# An antibody Fv against a HigA family antidote protein

The starting design is an antibody Fv set against a largely helical patch of its target, a bacterial addiction module antidote protein of the HigA family.

Target sequence: MPNNSMRPIHAGEILREEFLKPLGLSVATLAEFLGIVPDHVHDIISGRCGIIADTALRLAQYFGNSPRFWLELQNTYERQLTKTAHFK

Starting design: VH: QVHLQQSGAELLRPGTSVKMSCKASGYGSKWFYIGWTKQRPGHGLEWIGDIMPAENEINYNEKFKGKATLTADKSSSTAYMQFSSLTSEDSAIYYCARVLYLMGVNVVMLYWGQGTSVTVSS VL: DIILTQDELSNPVTSGESVSISCRSSKSLLYGNGEYLLNWFLQRPGQSPQLLIYLGSKRVSGVSDRFSGSGSGTDFTLEISRVKAEDVGVYYCQQSLGNPVTFGGGTKLEIK

Predicted complex (target, then binder):
């Protein structure tokens, strides 16, 4: 349906605003646990790259939630982005 | 905004049961564990268990197995805790909280409900 | 179960002073990655617990830098500098290395 006024919300925005910020958790600390470079975490939280399955599993391991949470956030974003592009 | 809203105070007779609720708001709330703690006057806090509504994953403190029953409605992101065979030792404030298992092990409870007061008359 | 012991403060604290609250664990809380699985909460009168410190020393966002967590092994301390009226309440430590999760008995902070 083309009339949803909600903007697409990247999963990285949720990671930044609902997890990192409230916990006062640094990118460096998260990157160390995930086994990835801090720049990759910065790319995720800035919305420059998405959360793929391997990263979703690592995030779920760190935060103790379901990896489906992260995958569904990313899938929802990508679906909303496609809808917005079709109605230019 | 994560918010946990608990059901209201209960006054009950010994030997009956009670079911209390904890509704979680916020994006994706059904994918997080909702944990329960007991606080009796003058007795600090006791962890009871937790449940993840989306997958119905439940963990109990062994002390409370058979006494507490945790259930959830994933469509409303609501967790329930039922106590059976109430006694005066069940009189307490019961809190729910959203649980993160940092590094898969560290239980972190950043968001708490307001508490449900249960009084079992002797 | 892992037992956490918290001592009582002997006297109300004078506003502006510093106070130390101790938590002793019956077992080491060191996790295999070098982190300590100990958290600190404040429960103000009539309120739900509020998380202050997690993983021994990490401050939750919005918690004043007057709060500092430290310690290792079995001995942990919460330091509160320049104590204010808003700091009144009961402080609990909590561990999650062992199953079940357990809490200390609490340390009440009062200002004279």
């Amino acid at each position: 349906m083309p009339n949803n006024s909600m903007r697409p919300i990247h999963a990285g925005e949720i990671l930044r605003e609902e997890f990192l910020k409230p916990l006062g958790l640094s990118v460096a600390t998260l990157a160390e646990f995930l086994g990835i470079v801090p720049d990759h975490v910065h790319d995720i939280i800035s919305g420059r790259c998405g959360i793929i399955a391997d990263t979703a599993l690592r995030l779920a391991q760190y935060f103790g939630n379901s990896p489906r949470f992260w995958l569904e956030l990313q899938n929802t974003y990508e679906r909303q982005l496609t809808k917005t592009a079709h109605f230019k | 905004q994560v918010h946990l809203q608990q059901s209201g105070a209960e006054l009950l007779r010994p030997g009956t049961s009670v079911k209390m609720s904890c509704k979680a708001s916020g994006y994706g709330s059904k994918w997080f564990y909702i944990g329960w703690t007991k606080q009796r006057p003058g007795h600090g806090l006791e962890w009871i268990g937790d449940i993840m509504p989306a997958e119905n994953e439940i963990n109990y403190n062994e002390k409370f197995k058979g006494k507490a029953t945790l259930t959830a409605d994933k469509s409303s992101s609501t967790a329930y805790m039922q106590f059976s065979s109430l006694t005066s030792e069940d009189s307490a404030i019961y809190y729910c909280a959203r649980v993160l298992y940092l590094m898969g092990v560290n239980v972190v409870m950043l968001y708490w409900g307001q508490g449900t007061s249960v009084t079992v008359s002797s | 179960d892992i037992i956490l012991t918290q001592d009582e403060l002997s006297n109300p604290v004078t506003s502006g002073e510093s106070v130390s609250i101790s938590c002793r664990s019956s077992k080491s809380l060191l996790y295999g990655n070098g982190e300590y699985l100990l958290n600190w909460f404040l429960q103000r009168p009539g309120q739900s617990p509020q998380l202050l410190i997690y993983l021994g020393s990490k401050r939750v966002s919005g918690v004043s830098d007057r709060f500092s967590g430290s310690g290792s092994g079995t001995d942990f301390t919460l330091e509160i500098s320049r104590v204010k009226a808003e700091d009144v309440g009961v402080y609990y430590c909590q561990q999650s290395l062992g199953n079940p999760v357990t809490f200390g008995g609490g340390t009440k902070l009062e200002i004279k």

Numbering runs sequentially along each chain, and residues not labelled heavy or light belong to the target. Structures and changes in binding are all predicted here, never measured.

The third heavy-chain loop, CDR-H3, lies along target residues Gln61 to Gly64, hydrogen bonding backbone to backbone while its side chains meet Phe19, Phe33, Tyr62 and Phe63. Aromatic residues of CDR-H1 cover Ile14, Phe69 and Leu73, and heavy Glu55 in CDR-H2 reaches Ser66 and Arg68. The light chain sits against Lys21, Pro22 and Leu23.

## Step 1: heavy L100I

Heavy Leu100, in CDR-H3, rests on Phe19. The L100I variant is predicted to bind neither more nor less strongly than the starting design, which remains the working design. Isoleucine also reaches Phe63, but this hydrophobic spot seems to accept either isomer.

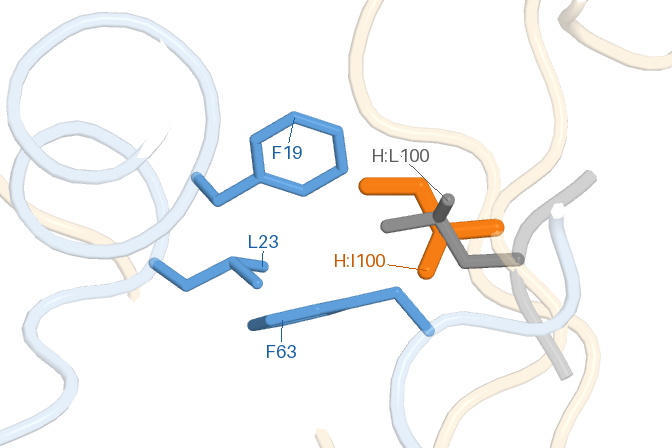
Heavy L100I beside target Phe19, Leu23 and Phe63, with the old side chain gray, the new one orange and target residues blue. Dashes in these pictures mark polar contacts in a single prediction; some don't hold up in repeat predictions, and the text doesn't count them.

## Step 2: heavy Y27S and L102E, light S61E

Heavy Tyr27 covers Ile14 and Leu73, heavy Leu102 lies against Tyr62 and Phe63, and light Ser61 hydrogen bonds to the Lys21 and Pro22 backbone. These mutations would probably compromise binding, and are set aside. Heavy Ser27 only grazes the target, heavy Glu102 hydrogen bonds to Tyr62 but leaves Phe63, and light Glu61 loses the Lys21 bond. Lost hydrophobic cover is a plausible cause.

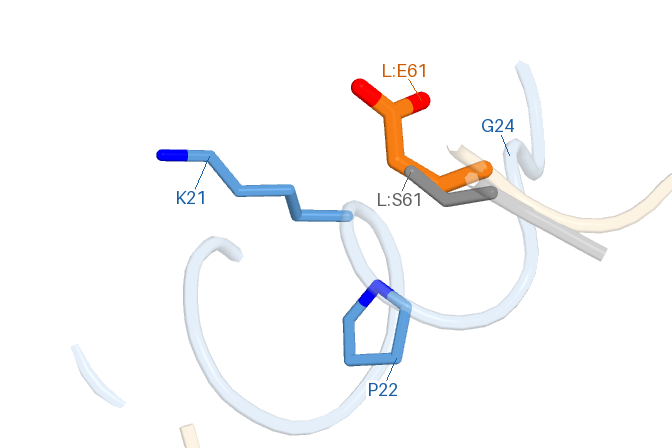
Light S61E beside target Lys21, Pro22 and Gly24.

## Step 3: heavy E55D, L100T and Y101R

Heavy Glu55 bonds to Ser66 and forms a salt bridge with Arg68, heavy Leu100 touches Phe19, and heavy Tyr101 pairs with the Phe63 and Gly64 backbone. With these mutations, predicted affinity falls, so none is kept. Heavy Arg101 preserves the pairing, but heavy Thr100 trades Phe19 for Phe63, and heavy Asp55, perhaps too short, loses its partners.

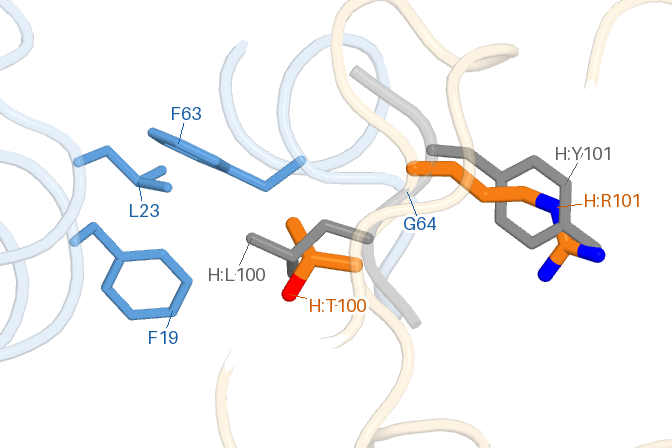
Heavy Y101R and L100T beside target Phe19, Leu23, Phe63 and Gly64.

## Step 4: heavy L100I, Y101K and M103L

Heavy Leu100 and Tyr101 change alongside heavy Met103, which contacts Phe33 and Tyr62. Against the working design, the variant is computed to be stronger, and all three mutations are carried forward. Heavy Ile100 adds Phe63, while heavy Lys101 and Leu103 repeat their predecessors' contacts. Leucine, less flexible than methionine, may settle more readily against the rings, but the contacts do not explain the gain.

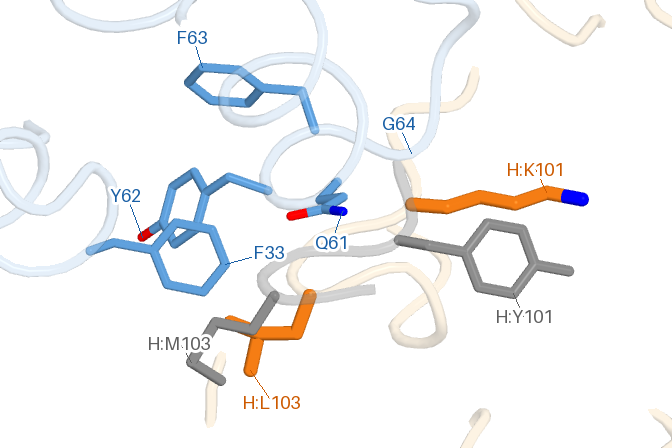
Heavy M103L and Y101K beside target Phe33, Gln61, Tyr62, Phe63 and Gly64.

## Step 5: heavy G28Y

Heavy Gly28, in CDR-H1, only brushes Phe69. With G28Y, the modelled Fv appears to bind more tightly, and the mutation is kept. The new ring lies against Ile14, Phe69 and Leu73, while heavy Tyr27 gives up Ile14 and Leu73 and heavy Phe32 leaves Phe69. Position 28 is probably the better place from which to cover this hydrophobic patch.

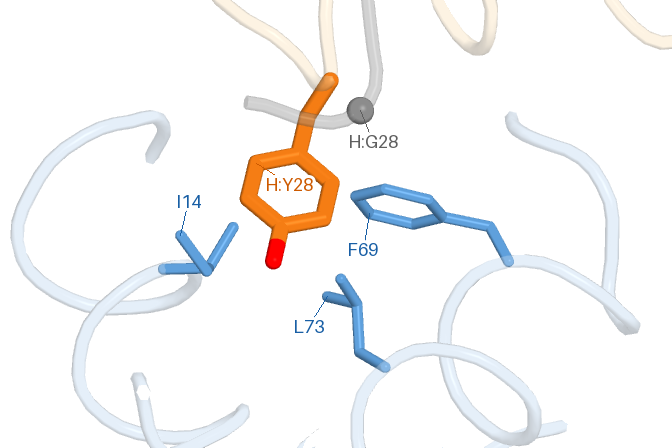
Heavy G28Y beside target Ile14, Phe69 and Leu73.

## Step 6: heavy E57K and K101Y, light E35N

Heavy Glu57 and light Glu35 have no lasting target contact, and heavy Lys101 binds through its backbone. The mutations are predicted to leave binding about unchanged and are not adopted. Heavy Tyr101 keeps the backbone bonds and leans on Gly64, while the other two stay clear. Main-chain pairing seems to matter more here than the side chain.

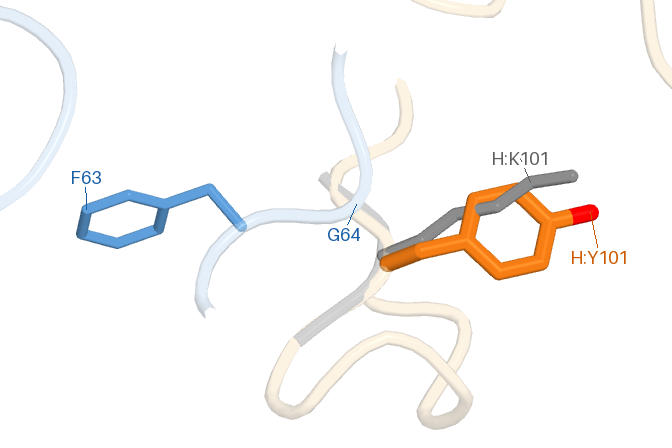
Heavy K101Y beside target Phe63 and Gly64.

## Step 7: heavy I100L and G104S, light S61E

Heavy Ile100 touches Phe19 and Phe63, heavy Gly104 pairs with the Gln61 backbone, and light Ser61 holds Lys21 and Pro22. The variant is modelled as neither stronger nor weaker, so the working design stands. Heavy Leu100 exchanges Phe63 for Leu23, heavy Ser104 adds a bond to Gln61, and light Glu61 replaces the Lys21 bond with packing. These differences may be minor or may cancel.

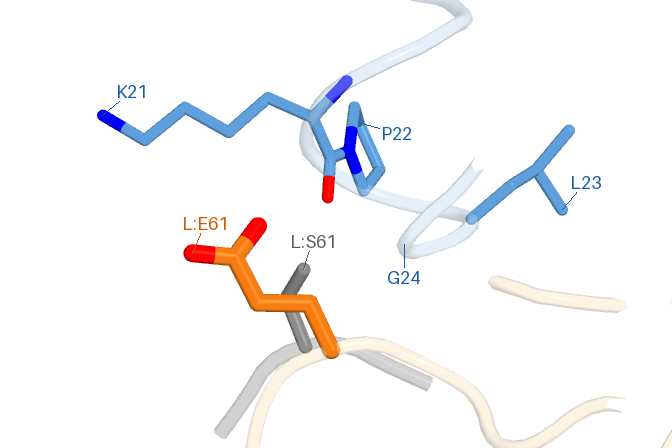
Light S61E beside target Lys21, Pro22, Leu23 and Gly24.

## Step 8: heavy Y33F

Heavy Tyr33, in CDR-H1, just reaches Gly64. Y33F would probably leave binding much as it is, and is not taken up. Phenylalanine makes the same faint contact, suggesting that the hydroxyl contributes little.

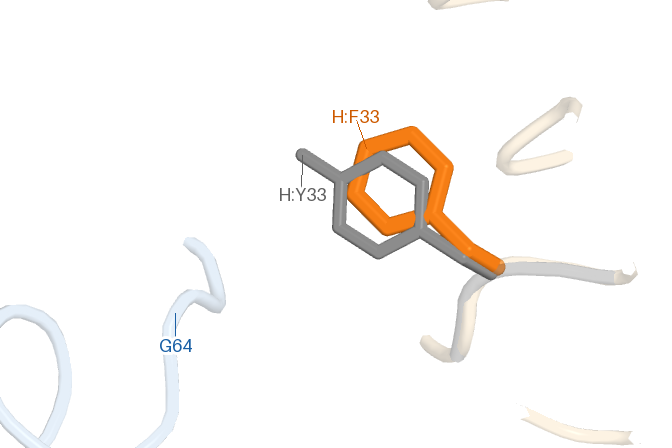
Heavy Y33F beside target Gly64.

## Step 9: heavy Y33G and L110I, light Y54W

Heavy Tyr33 skims Gly64, heavy Leu110 rests on Pro22, and the framework residue light Tyr54 contacts Leu23 and bonds to its backbone. With these mutations, predicted affinity falls sharply, and they are discarded. Heavy Ile110 and light Trp54 actually gain contacts, with Leu23 and Leu25 respectively, but heavy Gly33 touches nothing and heavy Glu55 loses its salt bridge. Removing the ring may deprive neighbouring loops of support.

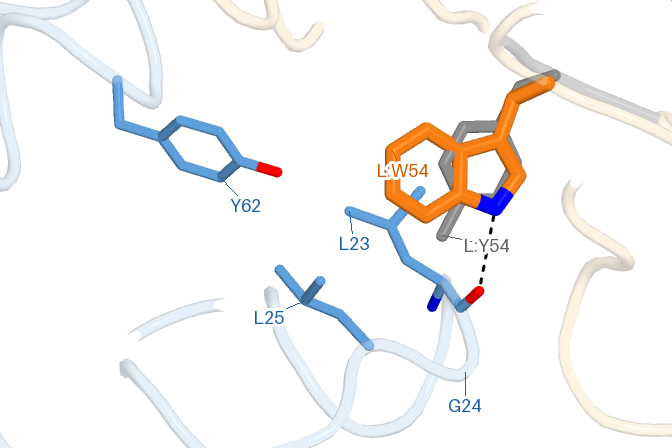
Light Y54W beside target Leu23, Gly24, Leu25 and Tyr62.

## Step 10: heavy E55N and L102G, light S61E

Heavy Glu55 engages Ser66 and Arg68, heavy Leu102 meets Tyr62 and Phe63, and light Ser61 holds Lys21 and Pro22. Against the working design, the variant is computed to be far weaker and is dropped. Heavy Asn55 loses contact, heavy Gly102 scarcely reaches Tyr62, the Fv shifts, and heavy Lys101 loses its backbone pairing. Since light S61E was tolerated in step 7, the heavy mutations are the likelier causes.

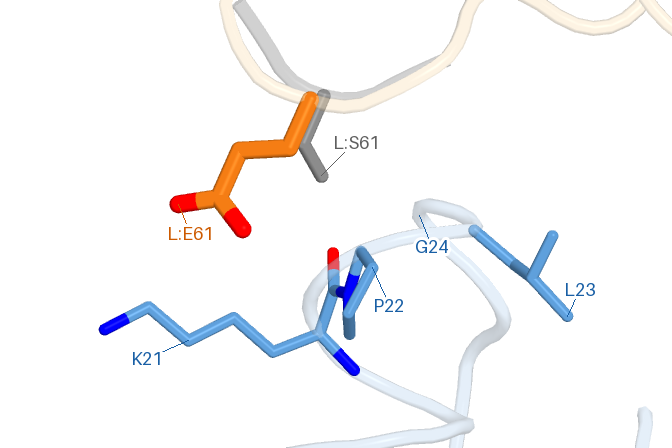
Light S61E beside target Lys21, Pro22, Leu23 and Gly24.

## Step 11: heavy W31V and E55T, light Y54V

Heavy Trp31 lies on Arg68 and Phe69, heavy Glu55 binds Ser66 and Arg68, and light Tyr54 holds Leu23. With these mutations, the modelled Fv appears to bind less tightly, and none is retained. Heavy Val31 keeps only Phe69, and the other two lose the target. The smaller side chains probably cannot span the gap.

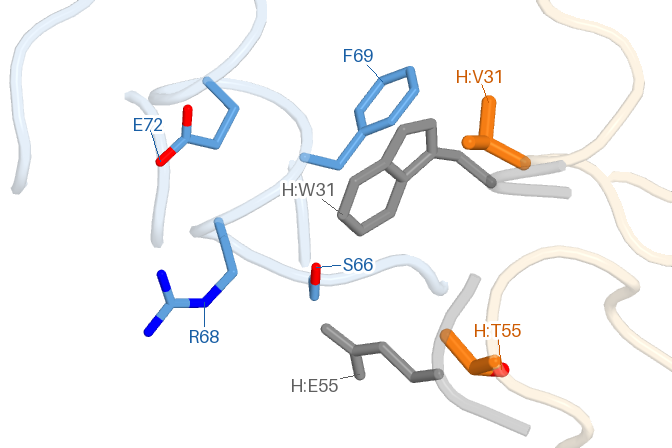
Heavy W31V and E55T beside target Ser66, Arg68, Phe69 and Glu72.

## Step 12: heavy E55Y and K101T, light S61D

Heavy Glu55 bridges to Arg68, heavy Lys101 pairs with Phe63 and Gly64, and light Ser61 bonds to Lys21. The mutations are predicted to weaken binding and are left behind. Heavy Thr101 keeps the pairing, but heavy Tyr55 offers Arg68 an uncharged hydrogen bond and abandons Ser66, while light Asp61 releases Lys21. These polar losses may account for the decline.

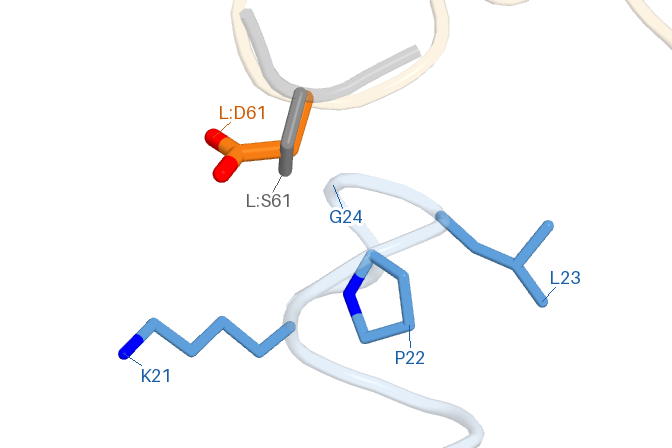
Light S61D beside target Lys21, Pro22, Leu23 and Gly24.

## Step 13: heavy I100Y and V108Y, light V60N

Heavy Ile100 sits against Phe19 and Phe63, heavy Val108 grazes Leu23, and light Val60 grazes Pro22 and Leu23. The variant is modelled as the weaker binder, so the working design stays. Both tyrosines reach Leu23, and heavy Tyr100 bonds to the Glu18 backbone but leaves Phe63. Light Ser61 loses its hold entirely, suggesting that the added bulk displaces the light chain.

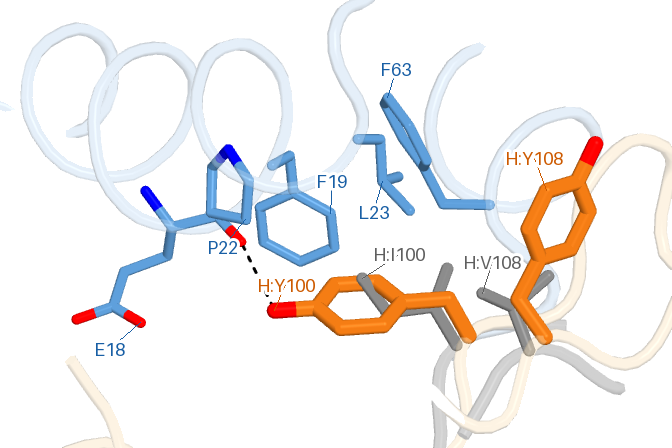
Heavy I100Y and V108Y beside target Glu18, Phe19, Pro22, Leu23 and Phe63.

## Step 14: heavy L102Y

Heavy Leu102 nestles against Tyr62 and Phe63. L102Y would probably impair binding, and leucine is retained. Tyrosine reaches Leu25 and hydrogen bonds to Tyr62, but loses Phe63, as glutamate and glycine did. The site seems to prefer a compact hydrophobe that meets both rings.

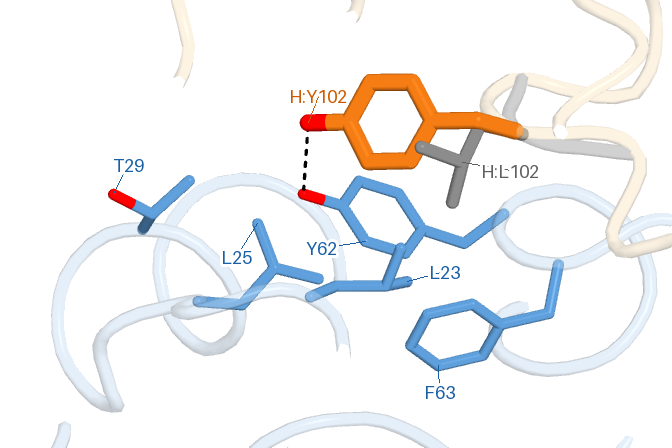
Heavy L102Y beside target Leu23, Leu25, Thr29, Tyr62 and Phe63.

## Step 15: heavy Y33W and N56D, light N33R

Heavy Tyr33 lightly touches Gly64, while heavy Asn56 and light Asn33 make no stable contact. With these mutations, predicted affinity rises, and all three join the working design. Heavy Trp33 hydrogen bonds to the Gly64 backbone, presumably through its indole NH. Heavy Phe32 regains Phe69 and heavy Ile100 adds Leu23. Tryptophan is the only new residue touching the target, though it is not tested alone.

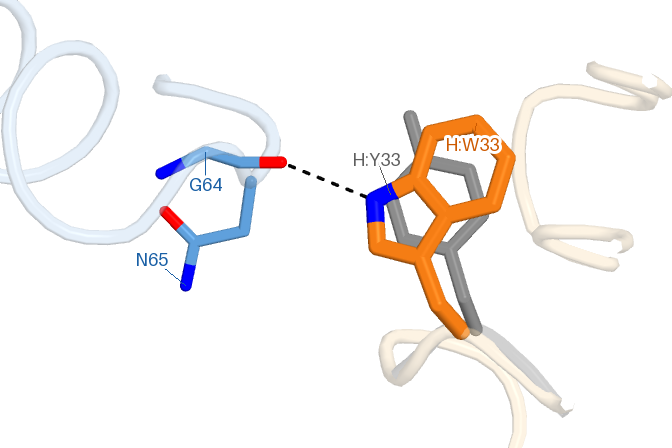
Heavy Y33W beside target Gly64 and Asn65.

## Step 16: heavy E57K

Heavy Glu57, in CDR-H2, stays clear of the target. Against the working design, E57K is computed to be about equivalent and is not kept. Lysine also finds no partner, which probably explains why reversing the charge matters little, although heavy Trp31 and Glu55 lose some packing.

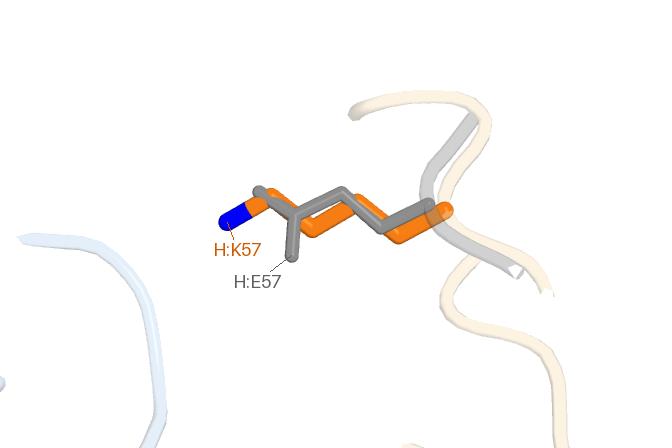
Heavy E57K, with no target residue close enough to be drawn.

## Step 17: heavy Y27M, Y28R and E55Y

Heavy Tyr27 now has no steady contact, heavy Tyr28 covers Ile14, and heavy Glu55 holds Ser66. With these mutations, the modelled Fv appears to bind less tightly, and they are rejected. Heavy Met27 brushes Glu18, heavy Tyr55 keeps Ser66, and heavy Arg28 meets Leu73 instead of Ile14. A charged group may suit this hydrophobic patch poorly.

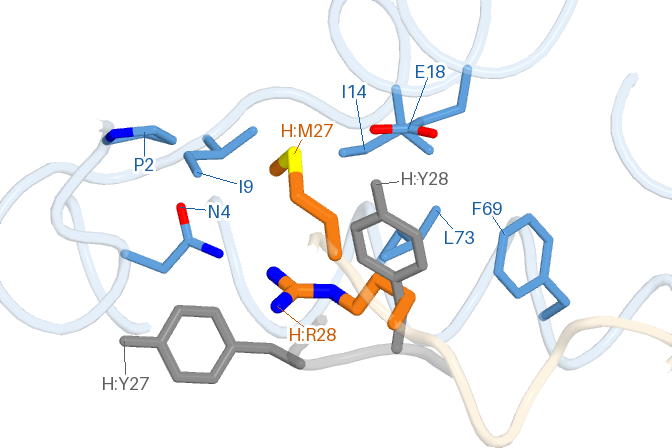
Heavy Y28R and Y27M near target Ile14, Glu18, Phe69 and Leu73.

## The resulting design

The best design is that of step 15, carrying heavy G28Y, Y33W, N56D, L100I, Y101K and M103L with light N33R. It is predicted to bind far better than the starting design, through a confidently modelled interface.

Final design: VH: QVHLQQSGAELLRPGTSVKMSCKASGYYSKWFWIGWTKQRPGHGLEWIGDIMPAEDEINYNEKFKGKATLTADKSSSTAYMQFSSLTSEDSAIYYCARVIKLLGVNVVMLYWGQGTSVTVSS VL: DIILTQDELSNPVTSGESVSISCRSSKSLLYGRGEYLLNWFLQRPGQSPQLLIYLGSKRVSGVSDRFSGSGSGTDFTLEISRVKAEDVGVYYCQQSLGNPVTFGGGTKLEIK

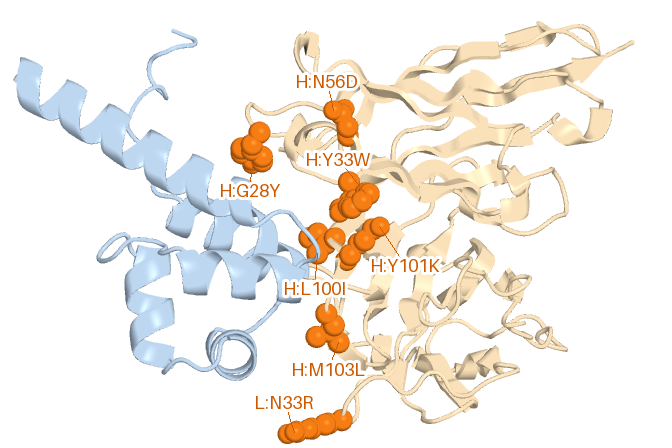
The whole final complex, with the target pale blue, the binder pale orange and side chains that differ from the start as orange spheres.

## What this target wants from a binder

The predictions favor a CDR-H3 whose backbone pairs with Gln61 to Gly64, with aliphatic side chains against the target's aromatic rings: isoleucine or leucine at heavy 100 and leucine at heavy 102 and 103. Heavy 101 accepts lysine or tyrosine, and heavy Arg98 forms a salt bridge with Glu18.

In CDR-H1 they favor aromatics: tyrosine at heavy 28 over Ile14, heavy Trp31 and Phe32 around Phe69, and tryptophan at heavy 33 for the Gly64 backbone. Heavy Leu110 and light Tyr54 and Ser61 hold the edge from Lys21 to Leu23. Heavy Glu55, beside Ser66, is worth keeping, since every variant replacing it is predicted to be weaker, though always with other mutations present.

The predictions argue against tyrosine at heavy 102 and, less directly, against glycine at heavy 33 or 102, smaller residues at heavy 31 and light 54, and crowding near Leu23. Added contacts are not enough when they cost those with Phe63 or the target backbone.